# Side-chain swaps in a minibinder against glutaredoxin

The target is glutaredoxin from Methanobrevibacter.

Target sequence: MVVKVEVFTSDSCPHCPAAVNVANEAKEVLGDAADIIVCNIASEENRQKAIDLGIMAVPTIAINDEVAFVGAPALDELVNKVKSLI

Starting minibinder: SEGVEPFPVKGGEGGMEVLIDARNLTPEETYDRARRILDQFPPDMDVSVEVFVPKELKEAVREVVEKALRERRERASR

This is the structural model for those sequences.
């Protein structure tokens, strides 16, 4: 089973690169177990998805359509959360 | 209609960015939402706001969001 990990970002978001970096590192550890997607809210589709999920700030990481982390988590936190959902 | 655009309101250097969809909000409603969301973050955390607003309301909304950010900084320094 593949765990969907969505990193919500914006173009003006100073802390968002840190979250993207952690997600990319997690992909290296998790391989095919995780699908890592960066959702930039410059896209109206991604903005609406963020609203629908109740995301009020970026960076935010949603896992299987549920907010899991607000901000950039530690690599171990993200990896462990994904592993718990496999 | 197509005049909705994001504009950032800086709260400080670095940190998180709060997202406010103000397309269907008055400036007063936008202020209230900004206050409520900003209060959810640790008071010493730098937070900026990105607002999605019709072009016609941009200046009014900027004013109220800047007010919310300023008031937050003042509370944090007490």

All structures and outcomes here are computed predictions, not measurements.

## Step 1: phenylalanine 41 to serine

The binder's loop residue Phe41 rests against target Ala57. Is a swap to serine predicted to help or hurt?

It hurts, and the starting sequence remains the working design. The variant has no reliably modelled pose, so its contacts are unknown. Serine may be too small and polar to replace the ring.

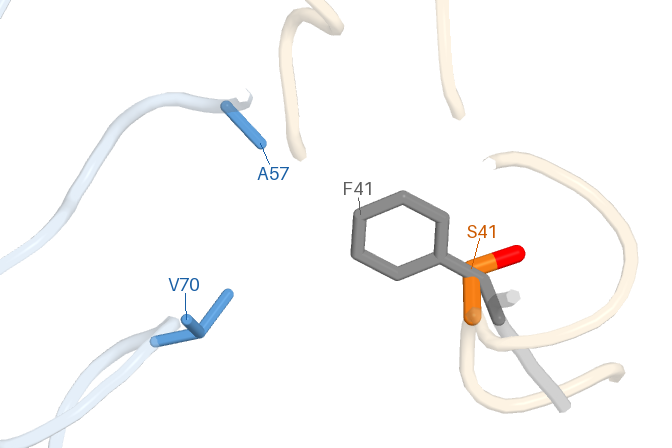
Phenylalanine 41 to serine near target Ala57 and Val70, with the old side chain gray, the new one orange and target residues blue. These views use one predicted model apiece and draw its polar contacts as dashes; a bond that most other predictions lack is treated as absent in the text.

## Step 2: proline 6 to valine

Pro6, in the binder's first strand, has no consistent target contact. With valine, is predicted binding increased, decreased or unchanged?

Increased, and the swap is kept. Val6 lies against target Arg47, and binder Phe52 gains contact with target Ile51. Valine suits strands and probably offers a nonpolar surface to the arginine's carbon chain.

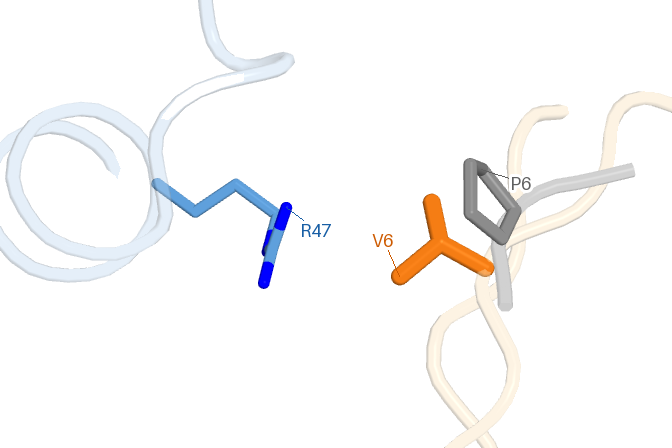
Proline 6 to valine, with target Arg47.

## Step 3: methionine 16 to leucine

Met16, in the binder's second strand, nestles among target Val58, Pro59, Val70 and Gly71. Is leucine a predicted improvement over the working design?

No, it is a large setback, so methionine stays. Leu16 touches only target Ala57. The binder also loses Pro8's contact with target Ser12, Gly15's backbone hydrogen bond to target His15, and Glu17's hydrogen bond to target Ser10. Branched leucine apparently cannot settle where the longer, flexible methionine does.

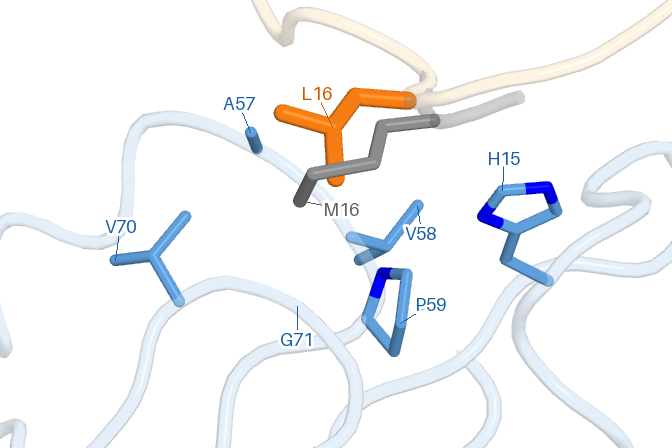
Methionine 16 to leucine, with target His15, Ala57, Val58, Pro59, Val70 and Gly71.

## Step 4: aspartate 21 to asparagine

Asp21, in the binder's second strand, leans on target Ile51. Should we expect asparagine to boost binding?

No, expect a decline, so aspartate stays. Asn21 only grazes that isoleucine. The two side chains are similar in size, which suggests that the negative charge matters, though the contacts show no charged partner.

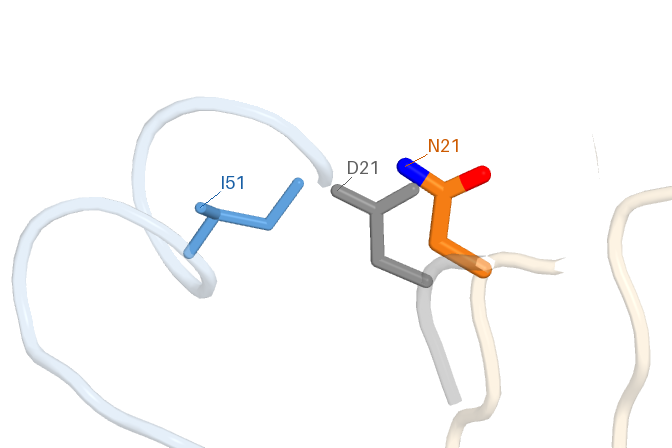
Aspartate 21 to asparagine, with target Ile51.

## Step 5: leucine 19 to isoleucine

Leu19, in the binder's second strand, contacts target Ile41, Met56, Ala57 and Val58, and shares a backbone hydrogen bond with that methionine. Does isoleucine help or hurt predicted binding?

It hurts and is dropped. Ile19 keeps all those contacts, but binder Val6 loses target Arg47 and binder Phe52 loses target Ile51. Branching closer to the backbone may nudge the neighboring strands out of position.

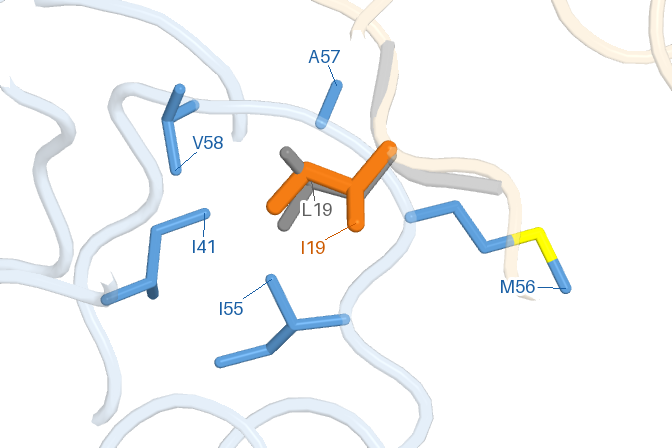
Leucine 19 to isoleucine, with target Ile41, Ile55, Met56, Ala57 and Val58.

## Step 6: phenylalanine 41 to isoleucine

Binder Phe41 meets target Ala57 from its loop. Does isoleucine raise predicted binding, lower it or leave it unchanged?

It lowers it sharply, so phenylalanine stays. The isoleucine finds no stable contact, binder Leu19 loses target Ala57 and Val58, and binder Pro8 loses target Ser12. Since serine also fares worse, the ring's reach and shape probably matter beyond being nonpolar.

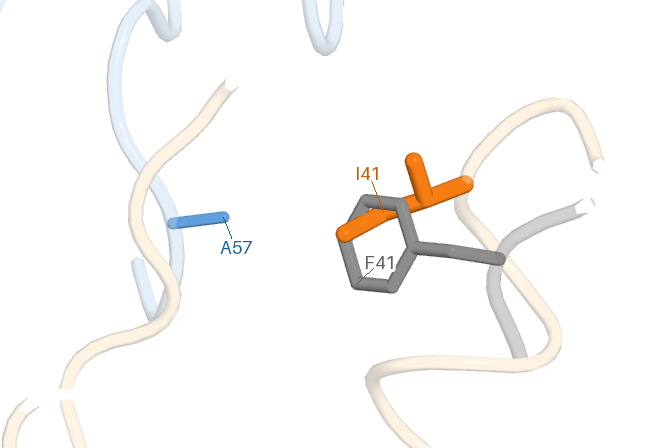
Phenylalanine 41 to isoleucine, with target Ala57.

## Step 7: leucine 19 to histidine

Binder Leu19 sits among target Ile41, Met56, Ala57 and Val58. Is histidine predicted to improve on the working design?

No, it falls far behind and is discarded. The binder can no longer be placed with confidence. A polar ring is probably a poor match for this nonpolar patch.

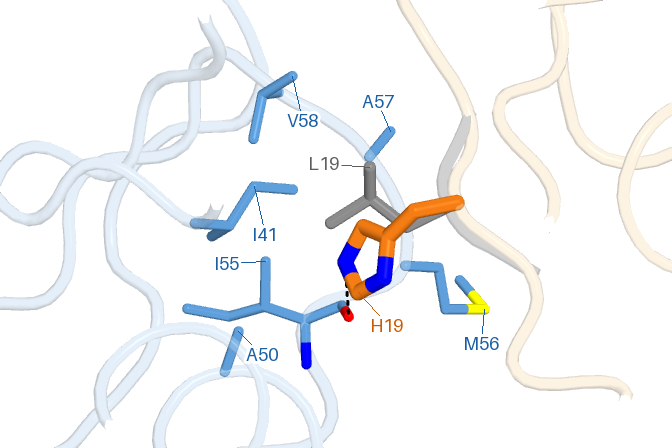
Leucine 19 to histidine, with target Ile41, Ala50, Ile55, Met56, Ala57 and Val58.

## Step 8: glutamate 50 to serine

Glu50, in the binder's third strand, hydrogen-bonds to target Ser10 and Ser12. Is serine likely to boost binding?

No, a decline is predicted, and the swap is dropped. Ser50 makes neither bond and just brushes target Ser12. It may be too short to interact usefully across this gap.

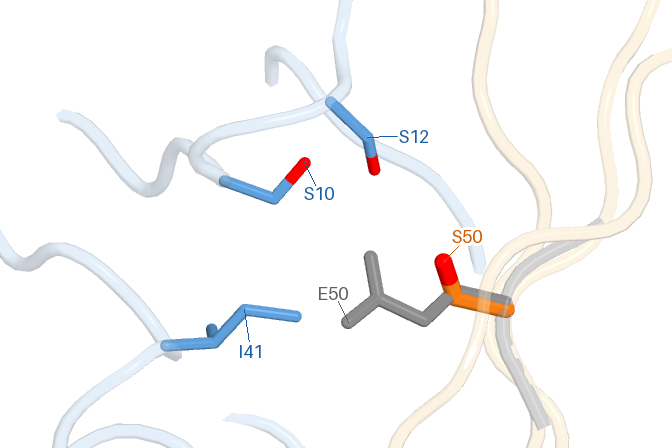
Glutamate 50 to serine, with target Ser10, Ser12 and Ile41.

## Step 9: valine 6 to phenylalanine

Val6, in the binder's first strand, touches target Arg47. Does phenylalanine help or hurt modelled binding?

It hurts, so valine stays. Phe6 reaches target Ile41 as well as Arg47, but binder Phe52 loses its own contact with that isoleucine. The two rings may compete for the same surface.

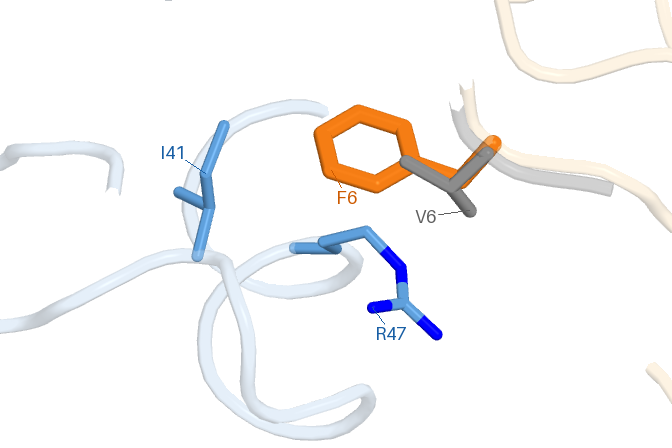
Valine 6 to phenylalanine, with target Ile41 and Arg47.

## Step 10: glycine 14 to proline

The binder's loop residue Gly14 skims target Pro14. With proline in the binder, is predicted binding increased, decreased or unchanged?

Greatly decreased, so glycine stays. The two prolines meet, and binder Glu17 gains contact with target Val58, but the backbone hydrogen bond between binder Gly15 and target His15 disappears. Proline's rigid ring likely bends the loop away from the shape that bond needs.

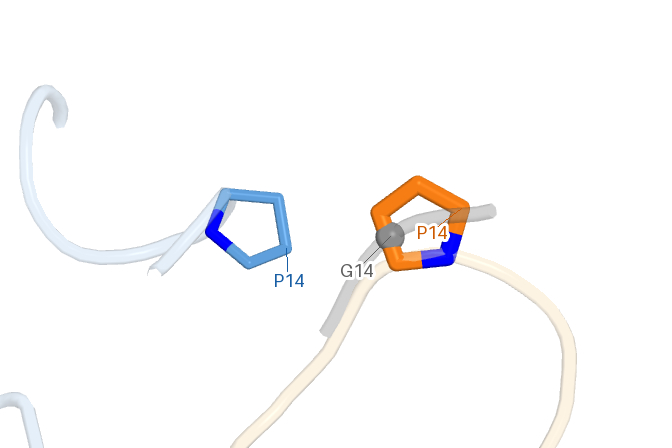
Glycine 14 to proline, with target Pro14.

## Step 11: glutamate 50 to asparagine

Binder Glu50 reaches from the third strand to hydrogen-bond with target Ser10 and Ser12. Is asparagine a predicted improvement over the working design?

Yes, and it is carried forward. Asn50 makes only glancing contact with target Ser10, Ser12 and Ile41, so the contacts do not explain the gain. Removing the charge cannot be the whole reason, because serine does that too and fares worse.

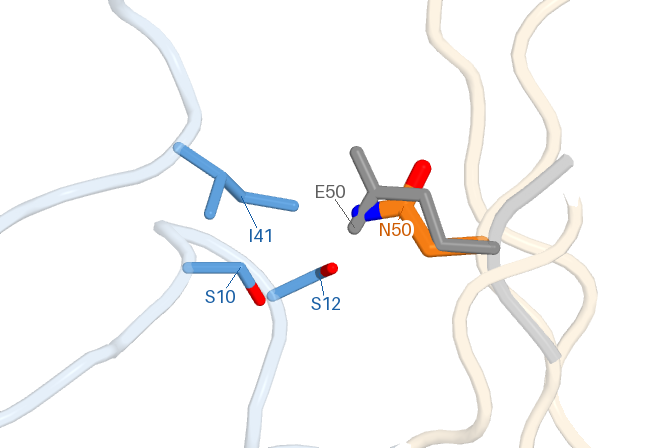
Glutamate 50 to asparagine, with target Ser10, Ser12 and Ile41.

## Step 12: glutamine 40 to lysine

Gln40, in the binder's first helix, scarcely reaches target Met56. Should we expect lysine to boost binding?

No, expect about the same, and glutamine stays. Lys40 has no lasting target contact, although binder Asn50 gains a hydrogen bond to target Ser12. The position seems too peripheral for the added charge to matter.

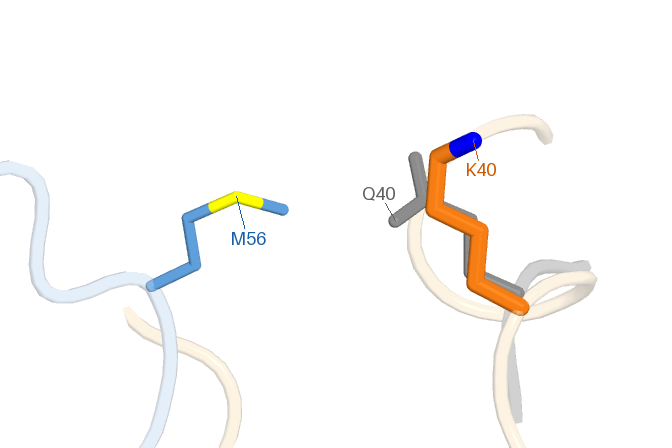
Glutamine 40 to lysine, with target Met56.

## Step 13: proline 8 to threonine

Pro8, in the binder's first strand, rests on target Ser12. Is threonine predicted to help or hurt?

Neither, so it is not adopted. Thr8 keeps the contact and adds a hydrogen bond to that serine, while binder Phe52 loses target Ile41. The changes may cancel, or the new bond may offer little over bonding with water.

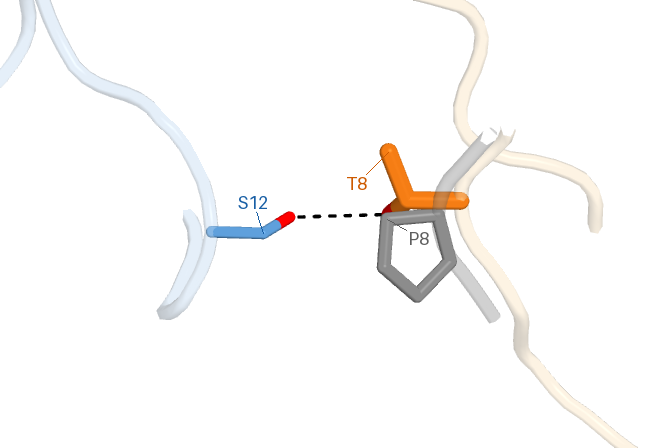
Proline 8 to threonine, with target Ser12.

## Step 14: glutamate 17 to methionine

Glu17, in the binder's second strand, hydrogen-bonds to target Ser10 and Ser12, lies against target Ser12 and Cys13, and pairs backbones with target Val58. With methionine, does predicted binding rise, fall or hold?

It falls steeply, so glutamate stays. Met17 keeps the backbone bond and leans on target Val58, and binder Met16 gains target Ala57, but the serine and cysteine contacts vanish. This polar loop probably needs the hydrogen-bond acceptors that glutamate supplies.

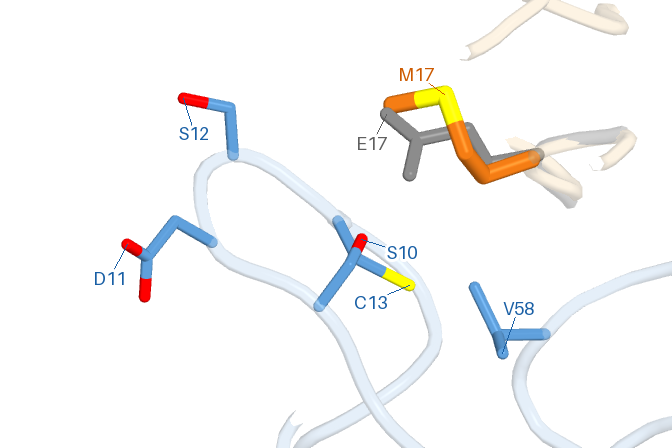
Glutamate 17 to methionine, with target Ser10, Asp11, Ser12, Cys13 and Val58.

## Step 15: glycine 14 to asparagine

Binder Gly14 makes only faint contact with target Pro14. Is asparagine predicted to improve on the working design?

No, it is on par, and glycine stays. Asn14 touches that proline just as lightly, and binder Met16 gains target Ala57. The loop apparently has room for a side chain, which points to rigidity as the trouble with the proline swap.

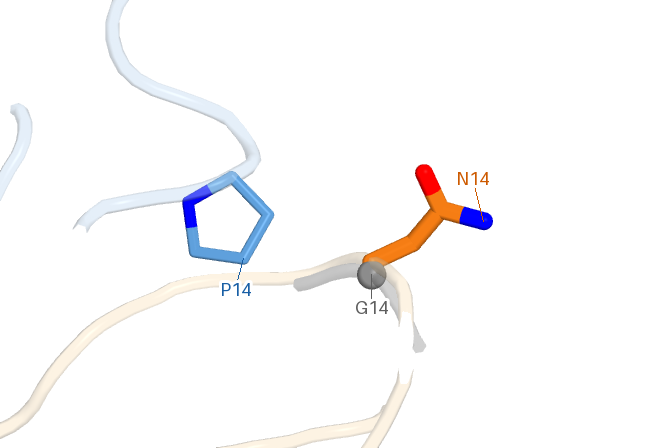
Glycine 14 to asparagine, with target Pro14.

## Step 16: glutamate 13 to methionine

The binder's loop residue Glu13 hardly meets target Pro14. Should we expect a boost in binding from methionine?

No, expect little change, and glutamate stays. Met13 is similarly marginal, so this position probably faces mostly solvent.

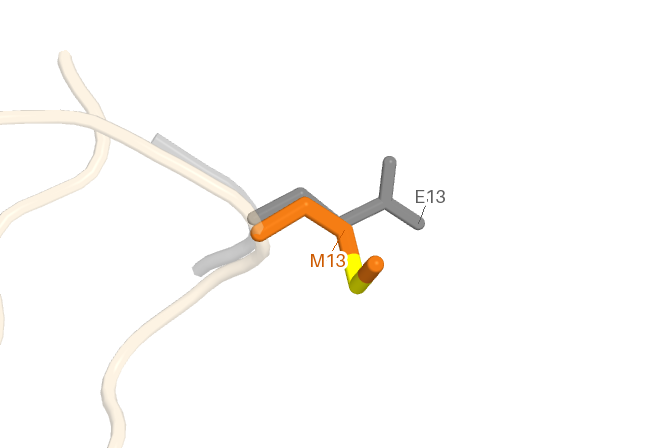
Glutamate 13 to methionine, with no target residue close enough to draw.

## Step 17: glutamate 17 to leucine

Binder Glu17 hydrogen-bonds to target Ser10, Ser12 and the Val58 backbone, and touches target Cys13. Does leucine help or hurt predicted binding?

It hurts badly and is discarded. Leu17 keeps the backbone bond but contacts only target Val58. Binder Phe41 picks up target Ala57, while binder Val6, Pro8 and Phe52 lose target Arg47, Ser12 and Ile41, respectively. As with methionine, the likely cause is a nonpolar side chain that cannot bond to the serines.

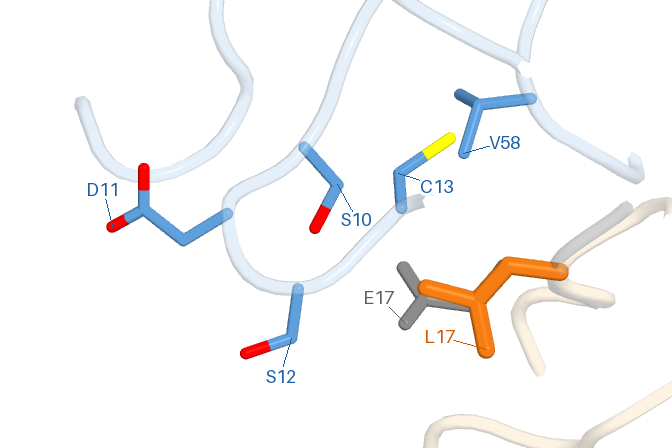
Glutamate 17 to leucine, with target Ser10, Asp11, Ser12, Cys13 and Val58.

## Step 18: proline 8 to valine

Binder Pro8 sits against target Ser12. With valine, is predicted binding increased, decreased or unchanged?

Increased, and the swap is kept. Val8 only grazes that serine and binder Phe52 loses target Ile41, but binder Asn50 gains a hydrogen bond to target Arg47. The benefit may come from a small shift in the strands. Threonine brings no gain, so removing proline alone seems insufficient.

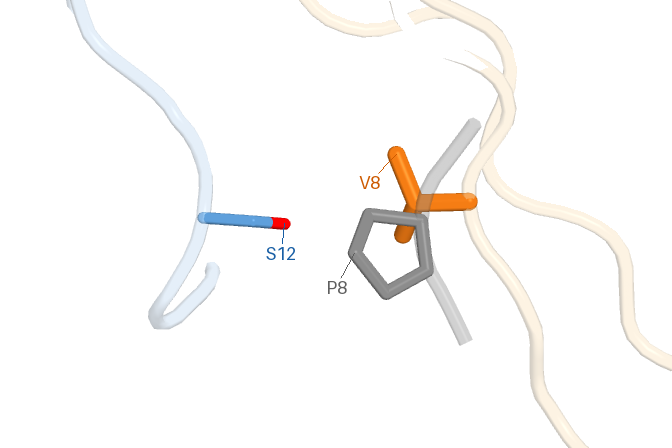
Proline 8 to valine, with target Ser12.

## Which design comes out best?

The best design combines proline 6 to valine, glutamate 50 to asparagine and proline 8 to valine. It is predicted to bind far better than the start, with a confidently modelled interface.

Final sequence: SEGVEVFVVKGGEGGMEVLIDARNLTPEETYDRARRILDQFPPDMDVSVNVFVPKELKEAVREVVEKALRERRERASR

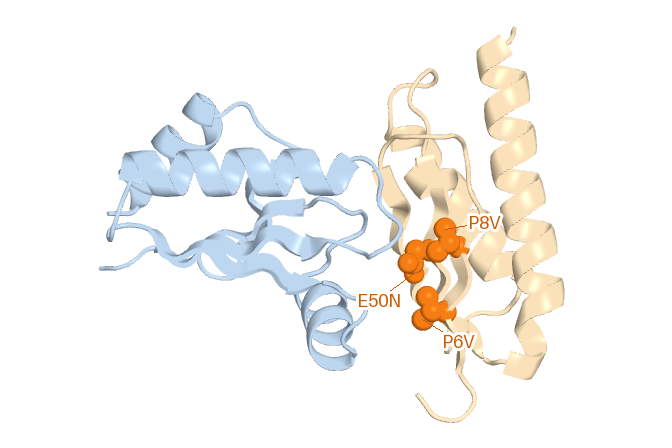
The final complex, with the target pale blue, the binder pale orange and side chains that differ from the start as orange spheres.

## What does this target want from a binder?

The predictions favor an interface built on the binder's second strand and the loop before it, where Gly15, Glu17 and Leu19 form backbone hydrogen bonds with target His15, Val58 and Met56, respectively. The preferred binder side chains are a flexible methionine at 16, a glutamate at 17 for target Ser10 and Ser12, and a leucine at 19 for the nonpolar patch.

Around this core, they favor the binder's aromatic Phe41, acidic Asp21, compact valines at 6 and 8, and asparagine at 50. Binder positions 13 and 40 tolerate the swaps tried.

They disfavor nonpolar replacements at binder position 17, smaller side chains at 41, a bulky ring at 6, serine at 50, histidine at 19 and proline at 14. Even conservative swaps at 16, 19 and 21 weaken predicted binding.